User: What is the target, and where does the binder sit on it? These are the sequences.

Target: MQHLYPVTIRETHIDSLGHVNNAVYLTLFEEARWEWITAGGYGLEQIRQYKQSPVILDVTAKFLREVHLREEVVIESRLISYEGKIAKLEQDMLRTDADGGKTVCCAAVFTMGFFDLEARKLIAPTPRWKRALGLPE

Starting nanobody: QLQLVESGGGLVQAGGSMRLSCAASRNVAGLQMGWHRQAPGKQRELVAKIVHKFKAYADSVKGRFTISRDNTKNTVYLQMNSLKVEDTAVYYCAAYDFLDREQYWGQGTQVTVSS

In silico complex, binder last:
């Protein structure tokens, strides 16, 4: 089941022309990922404790619809696959339409690894990391 | 700080419908509200959740269950249609507060689906 993270667009998210900068979408997606993994029991405390961290390896993003100041949107996050040491995840910023439909304002696919900070290499996901992502151990 | 009280459970025949209600002791408009269930001998599982008007469902209930909320009444509902015997469980209302990362639970209501 996907993770849902509510966001209200604030003045700090828009530039002087009233637009959300492309980098701000990625910042908000990162915020949603932090909430997702922290709620799953693998946040900053666990990263510091176990010295193993998720890392983003690449992203493809599509900027599809403008969002406006004070708009209440939701970031939907889900794991697409986890094969060996490499995960694919999808994050979409969604607007609720009056007719009950969803409008995708920004869509991104991220490639993610799990990095051992002491060994300085990617590793297979640990049981604790799998649990945080909602995967079977 | 936040109390959740479920109601509307009981006995229903397979193919029937039932609506659960969850009354919250304070405003829950900014929270993730959800329904979990625990069948005998099984682990508790998330069935449905809602954030603002966005809804997500477990695959086992998609198309049959609908979550909704009435923020003026601080109440969340689970409409369960086309009930199956495997839907038999204790159903728990849950709330998650994004600001303090606290999860709140109701005491649960029994739903029994007979064949």
């Amino acid at each position: 089941m996907q993770h849902l993270y509510p966001v209200t667009i604030r003045e700090t998210h828009i530039d002087s022309l009233g637009h959300v900068n492309n980098a701000v979408y990625l910042t908000l997606f990162e915020e949603a990922r932090w909430e997702w993994i922290t709620a799953g029991g693998y946040g900053l405390e666990q990263i510091r404790q176990y010295k193993q961290s998720p890392v983003i390896l690449d992203v493809t993003a599509k900027f599809l619809r403008e969002v406006h100041l004070r708009e209440e949107v939701v970031i939907e996050s889900r794991l697409i696959s986890y094969e060996g040491k490499i995960a694919k995840l999808e994050q979409d910023m969604l607007r609720t339409d009056a007719d009950g439909g969803k409008t995708v304002c920004c869509a991104a696919v991220f490639t993610m690894g799990f990095f051992d900070l002491e060994a300085r290499k990617l590793i297979a996901p640990t049981p604790r990391w799998k649990r945080a992502l909602g995967l079977p151990e | 700080q936040l109390q959740l009280v479920e109601s509307g459970g009981g006995l229903v025949q397979a193919g029937g419908s039932m609506r659960l209600s969850c009354a919250a002791s304070r405003n829950v408009a900014g929270l993730q509200m959800g329904w979990h269930r625990q069948a005998p001998g099984k682990q508790r599982e998330l069935v449905a959740k809602i954030v603002h008007k966005f809804k997500a469902y477990a695959d086992s209930v998609k198309g049959r269950f609908t979550i909704s909320r009435d923020n003026t009444k601080n109440t969340v509902y689970l409409q369960m249609n086309s009930l199956k015997v495997e839907d038999t469980a204790v159903y728990y209302c849950a709330a998650y507060d994004f600001l303090d990362r606290e999860q709140y639970w109701g005491q649960g209501t029994q739903v029994t689906v007979s064949s």

Reply: The target is a bacterial acyl-CoA thioesterase, possibly a single domain of it. The site covers its N-terminal stretch from Met1 to Thr8, neighbouring strands bearing Glu72, Val74, Leu94 and Lys102, and a helix carrying Glu35 and Thr38. All structures and binding effects here are computed predictions, not laboratory measurements. Numbering runs sequentially along each chain, without an antibody scheme.

User: The binder's Arg101, in CDR3, forms a salt bridge with target Glu35 and rests against Thr38. What does Arg101Thr do?

Reply: Predicted binding is greatly reduced, and no reliable binding arrangement emerges. Threonine is short and uncharged, so it presumably cannot replace the ion pair.

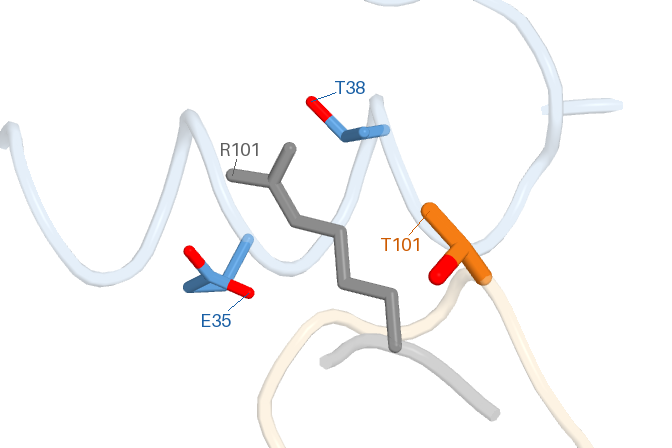
Arg101Thr is overlaid on the earlier pose, with the old side chain gray, the new one orange, and target Glu35 and Thr38 blue. Only one of the repeated predictions is pictured each time, with dashes for its possible hydrogen bonds; the description keeps to bonds found in a majority of the models.

User: In CDR2, His52 touches target Pro6 and Glu72. How does His52Arg fare?

Reply: It is predicted to be strongly beneficial, and this variant becomes the current lead. Arg52 keeps both contacts, reaches target Val74, and hydrogen bonds to Thr8 and the backbone of Val7 and Val73. Arginine's length and donor-rich tip probably let it bridge these strands.

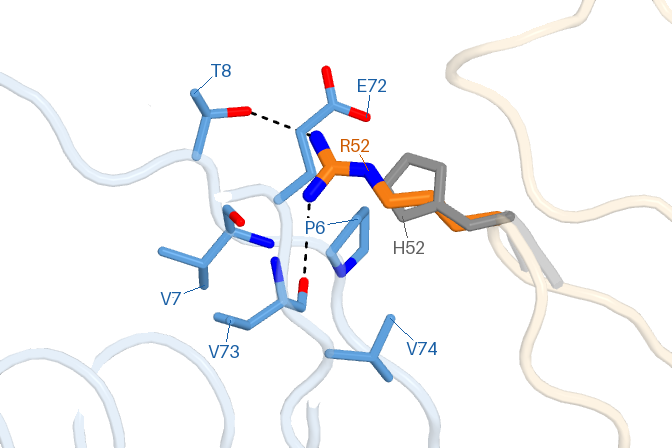
His52Arg is shown with target Pro6 to Thr8 and Glu72 to Val74.

User: Lys55 in CDR2 only grazes target Gln2, Leu4 and Lys102. What about Lys55Pro?

Reply: Predicted binding is reduced relative to the current lead. The nanobody sits differently, with Pro55 just brushing target Gly100 and Gly101. Proline restricts the backbone and may reshape the loop.

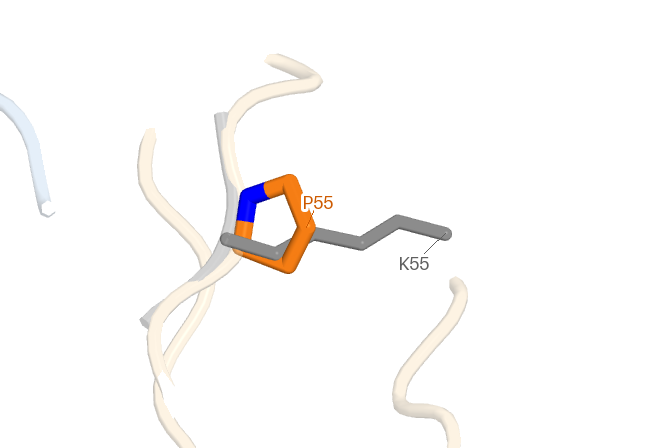
Lys55Pro is shown with the old binder laid onto the new pose.

User: Its neighbour Ala56 lies against target Met1 and Gln2. And Ala56His?

Reply: That change is predicted to be very harmful, leaving no dependable pose. A ring may be too bulky beside the target's N-terminus.

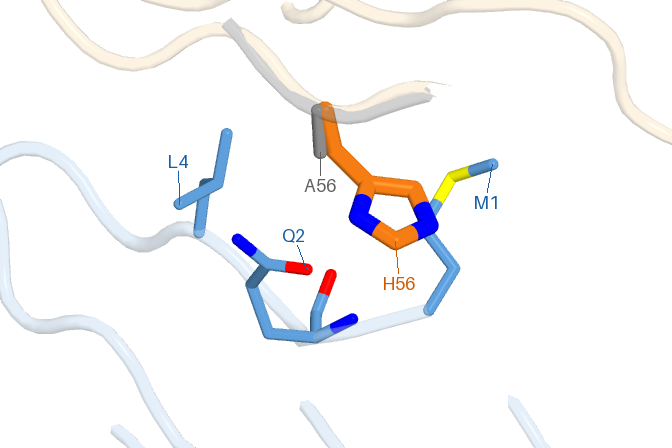
Ala56His is overlaid on the earlier pose near target Met1, Gln2 and Leu4.

User: Val51 in CDR2 contacts target Leu4 and Pro6. What happens with Val51Ile?

Reply: Predicted binding is sharply reduced, and the binder cannot be placed with confidence. Isoleucine adds only one carbon, which suggests a tight hydrophobic fit here.

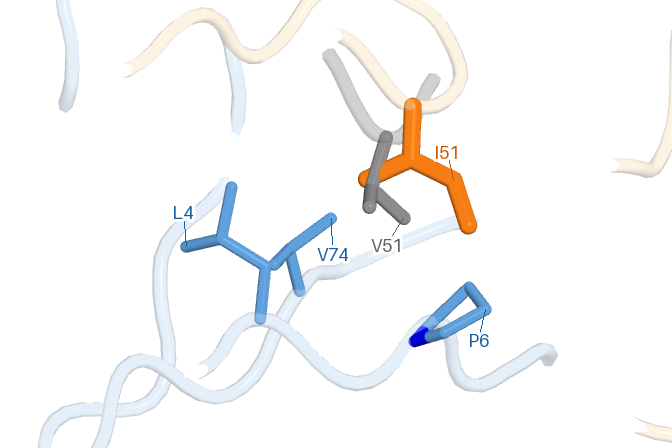
Val51Ile appears beside target Leu4, Pro6 and Val74.

User: Tyr57 in CDR2 has only a glancing contact with target Met1. What does Tyr57Phe give?

Reply: Predicted binding is improved, making His52Arg+Tyr57Phe the current lead. Phe57 lacks the hydroxyl but touches Met1 just as lightly, so the contacts do not explain the gain.

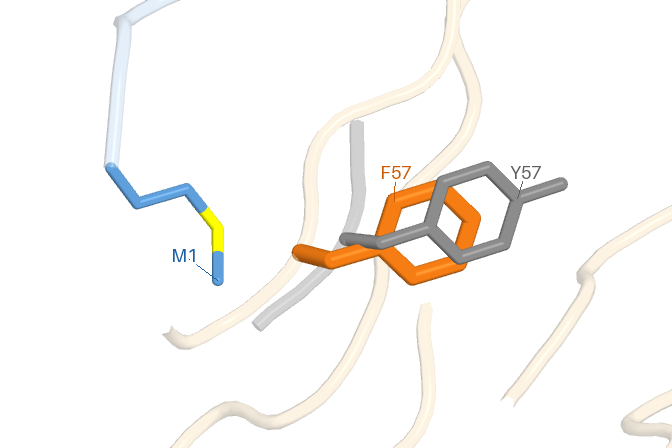
Tyr57Phe is shown near target Met1.

User: What if Arg101, still paired with target Glu35 and touching Thr38, is changed by Arg101Tyr?

Reply: The change is predicted to be highly deleterious, with no trustworthy pose. Tyrosine offers bulk and a hydroxyl, but these apparently cannot stand in for a positive charge.

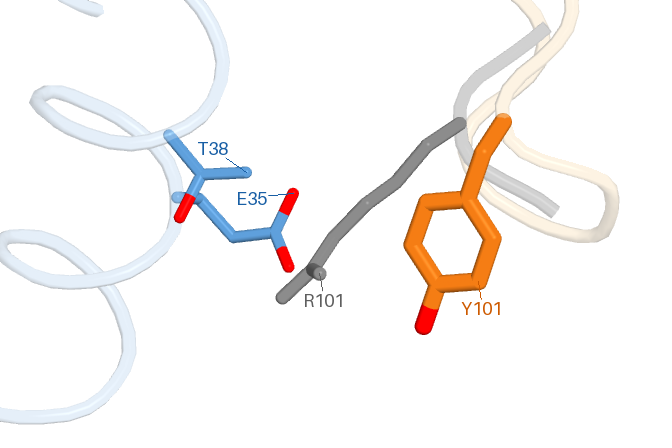
Arg101Tyr is shown with target Glu35 and Thr38.

User: Lys49 in CDR2 lies along target Met1 and Leu4 and hydrogen bonds to the Gln2 backbone. How about Lys49Gln?

Reply: Predicted binding is essentially unchanged, so the current lead stays. Gln49 touches target Leu4, and both it and binder Gln32 hydrogen bond to that residue's backbone. Binder Phe54 gains contact with target Pro6 and Val73, while Arg52 loses its contact with target Glu72 and its backbone bonds to Val7 and Val73. Gains and losses seem to cancel.

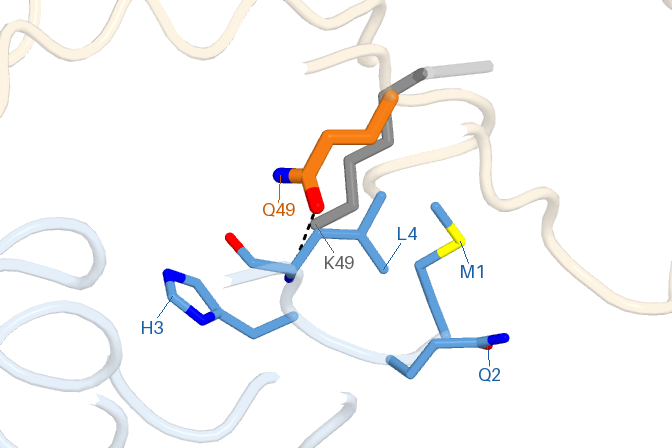
Lys49Gln appears with target Met1, Gln2, His3 and Leu4.

User: Ala58 in CDR2 scarcely reaches target Met1. What does Ala58Leu do?

Reply: It is predicted to be neutral and is not kept. Leucine also only skims Met1, so its extra bulk probably adds little to the interface.

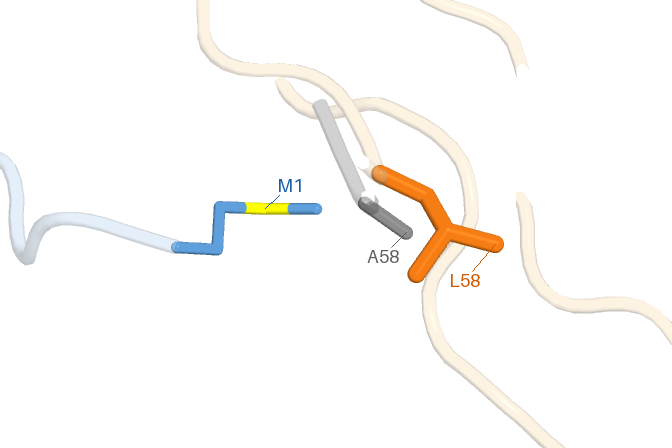
Ala58Leu is shown near target Met1.

User: Binder Lys55 now brushes target Gln2 and Leu4. What about Lys55Asn?

Reply: Predicted binding is greatly reduced, and the pose becomes uncertain. Such faint contacts do not account for this, though lysine may matter for charge or loop shape.

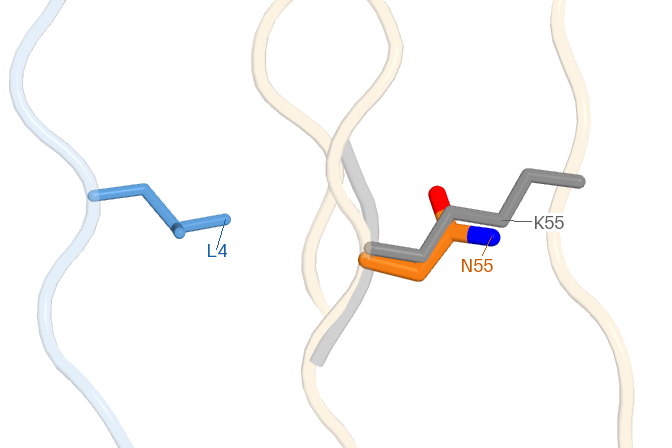
Lys55Asn is overlaid on the earlier pose beside target Leu4.

User: How does Arg101Gln do, in place of the arginine that meets target Glu35 and Thr38?

Reply: It is predicted to be severely harmful, and no convincing complex results. Glutamine can donate hydrogen bonds but is shorter and neutral, which again points to the salt bridge.

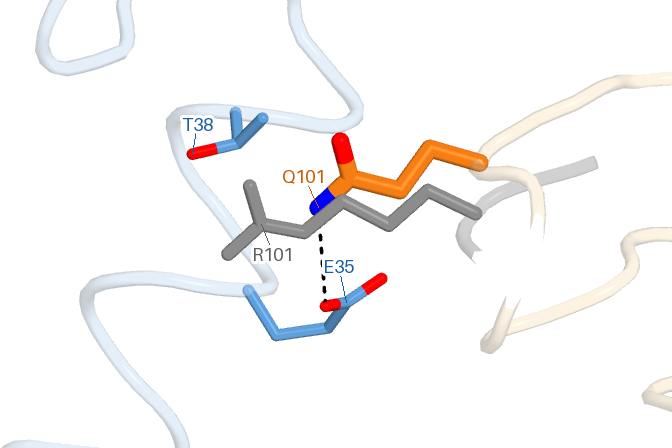
Arg101Gln appears beside target Glu35 and Thr38.

User: Tyr96 in CDR3 makes only marginal contact with target Glu35. And Tyr96Ala?

Reply: Predicted binding is steeply reduced, without a reliable pose. Direct contact does not explain this, but the ring might support the conformation of CDR3.

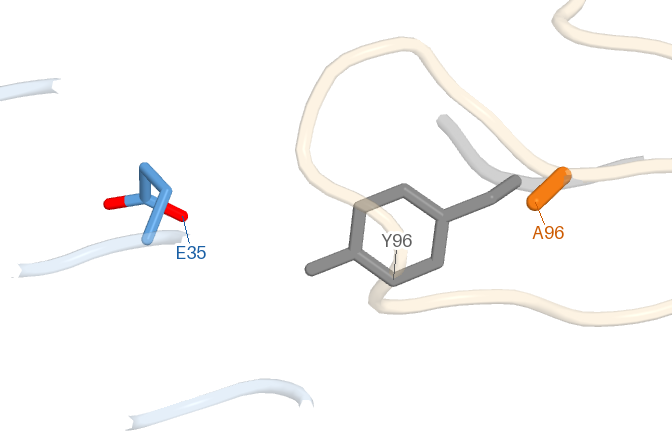
Tyr96Ala is shown with target Glu35.

User: Binder Arg52 touches target Pro6, Glu72 and Val74, and hydrogen bonds to Val7, Thr8 and Val73. What follows from Arg52Val?

Reply: This variant's predicted binding is much reduced. Val52 retains only the Val74 contact, and the likely cost is the hydrogen bond network, which a short nonpolar side chain cannot form.

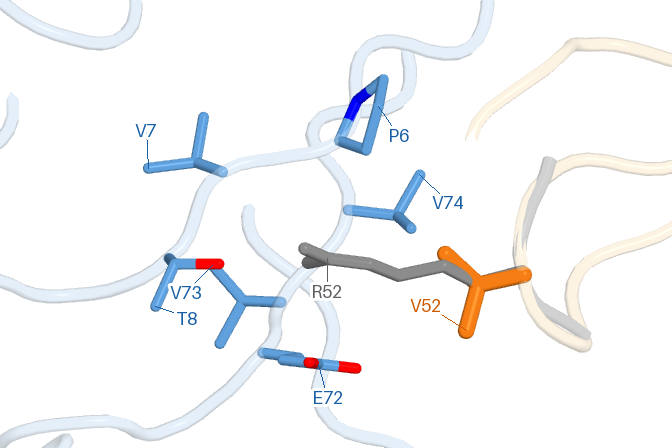
Arg52Val is shown with target Pro6 to Thr8 and Glu72 to Val74.

User: What about Ala56Val, where the binder's alanine sits against target Met1 and Gln2?

Reply: It is predicted to be deleterious. Val56 contacts target Leu4 instead, and binder Lys49 loses target Met1, although Arg52 gains a salt bridge to target Glu72. Taken with the histidine variant, this suggests there is little spare room.

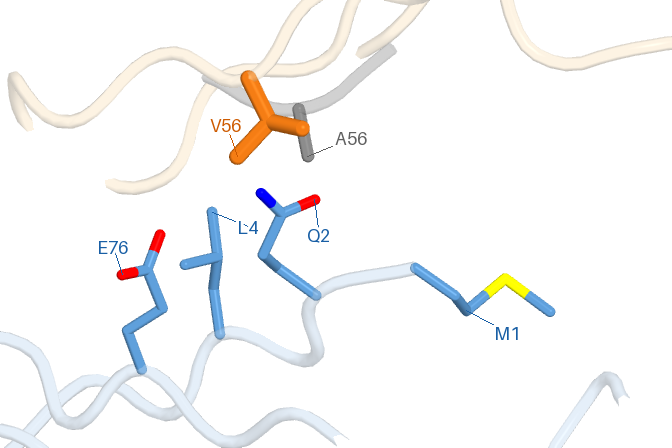
Ala56Val appears with target Met1, Gln2, Leu4 and Glu76.

User: Binder Val51 still meets target Leu4 and Pro6. How does Val51Ile fare with Tyr57Phe present?

Reply: Once more it is predicted to be very harmful, with no dependable placement. The apparent size limit persists in this background.

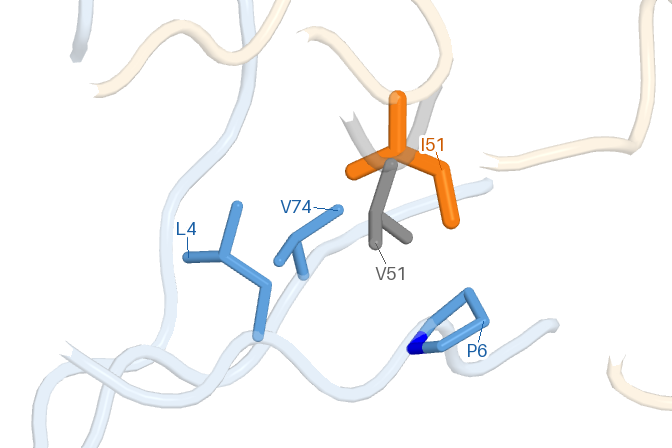
Val51Ile is shown among target Leu4, Pro6 and Val74.

User: Phe54 in CDR2 nestles among target Leu4, Val74, Leu94, Arg95, Thr96 and Lys102. What does Phe54Ile do?

Reply: It is predicted to be helpful and joins the current lead. Ile54 keeps target Leu4, Val74, Leu94 and Lys102 but gives up Arg95 and Thr96, and binder Ala56 loses target Gln2. A compact branched side chain may fit this largely aliphatic patch better than a flat ring, despite covering less of it.

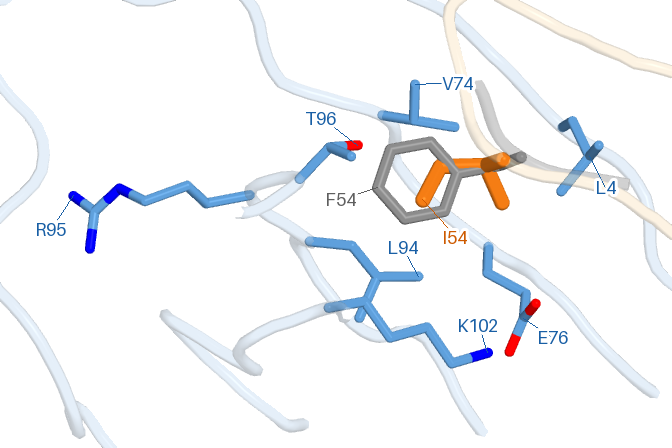
Phe54Ile appears with target residues including Leu4, Val74, Leu94 and Lys102.

User: In this background, binder Lys55 just skims target Leu4. What does Lys55Pro do here?

Reply: Predicted binding is greatly reduced, this time with no credible pose. Proline may distort the backbone next to Ile54, although the asparagine variant suggests that losing lysine is itself costly.

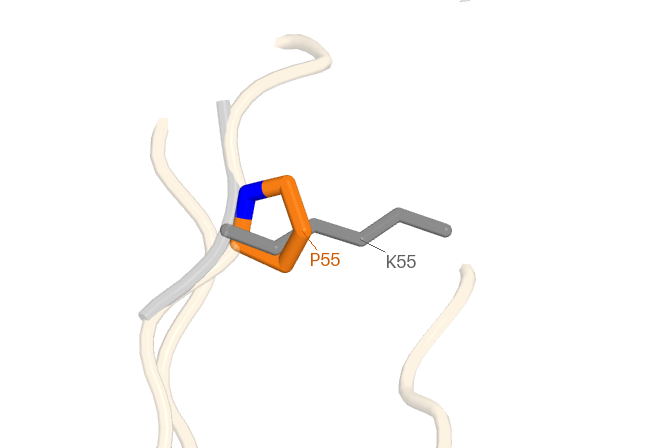
Lys55Pro is overlaid on the earlier design's pose.

User: Binder Lys49 still contacts target Met1 and Leu4 and bonds to the Gln2 backbone. What about Lys49Thr?

Reply: The change is predicted to be harmful. Thr49 hardly reaches Met1 and Leu4, the hydrogen bond disappears, and binder Ala56 trades target Met1 for Gln2. Threonine is probably too short to reach the target backbone as lysine and glutamine do.

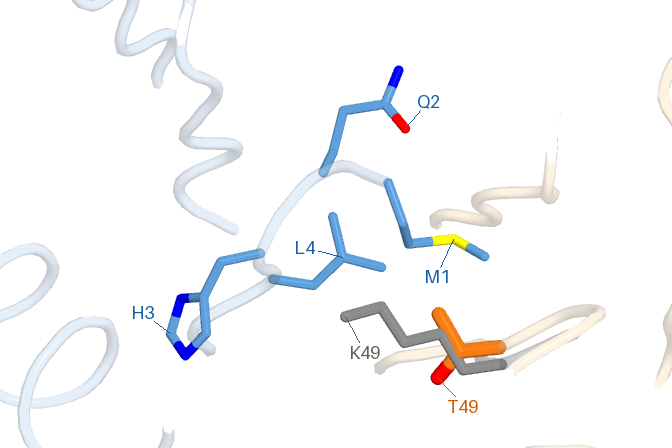
Lys49Thr is shown with target Met1, Gln2, His3 and Leu4.

User: Which variant comes out best overall?

Reply: His52Arg+Phe54Ile+Tyr57Phe does. Its predicted binding is greatly improved over the start, and its interface is modelled with confidence.

Its sequence: QLQLVESGGGLVQAGGSMRLSCAASRNVAGLQMGWHRQAPGKQRELVAKIVRKIKAFADSVKGRFTISRDNTKNTVYLQMNSLKVEDTAVYYCAAYDFLDREQYWGQGTQVTVSS

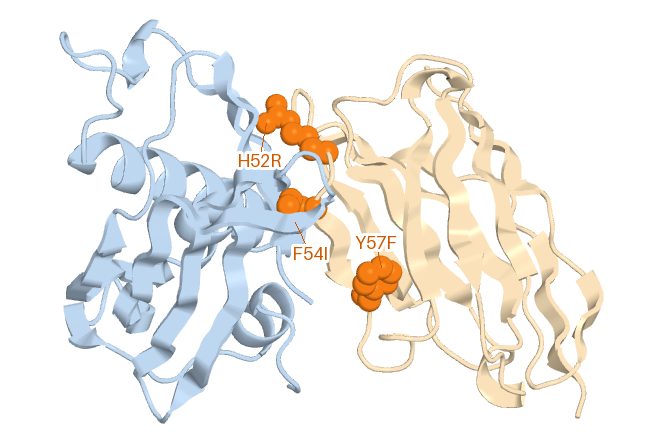
The whole final complex shows the target in pale blue, the binder in pale orange, and the changed side chains as orange spheres.

User: So what does this target want from a binder?

Reply: The predictions favor an interface carried mainly by CDR2. They prefer arginine at position 52 to hydrogen bond across the target's strands, isoleucine over phenylalanine at 54 for the patch around target Val74 and Leu94, and valine at 51 against target Leu4 and Pro6. Beside the target's N-terminus, they favor alanine at 56 and a long hydrogen bond donor, lysine or glutamine, at 49. Phenylalanine is preferred to tyrosine at 57, for unclear reasons.

In CDR3, they favor a positively charged Arg101 facing target Glu35. Binder Phe98 on target Tyr5 and Pro6, CDR2's Lys53 on target Thr96, and framework Leu46 on target Met1 complete the interface, though no variant tests them.

The predictions argue against neutral residues at binder position 101, extra bulk at 51 or 56, and short side chains at 49 or 52. They also caution against replacing the binder's Lys55 or Tyr96 merely because these make so little contact.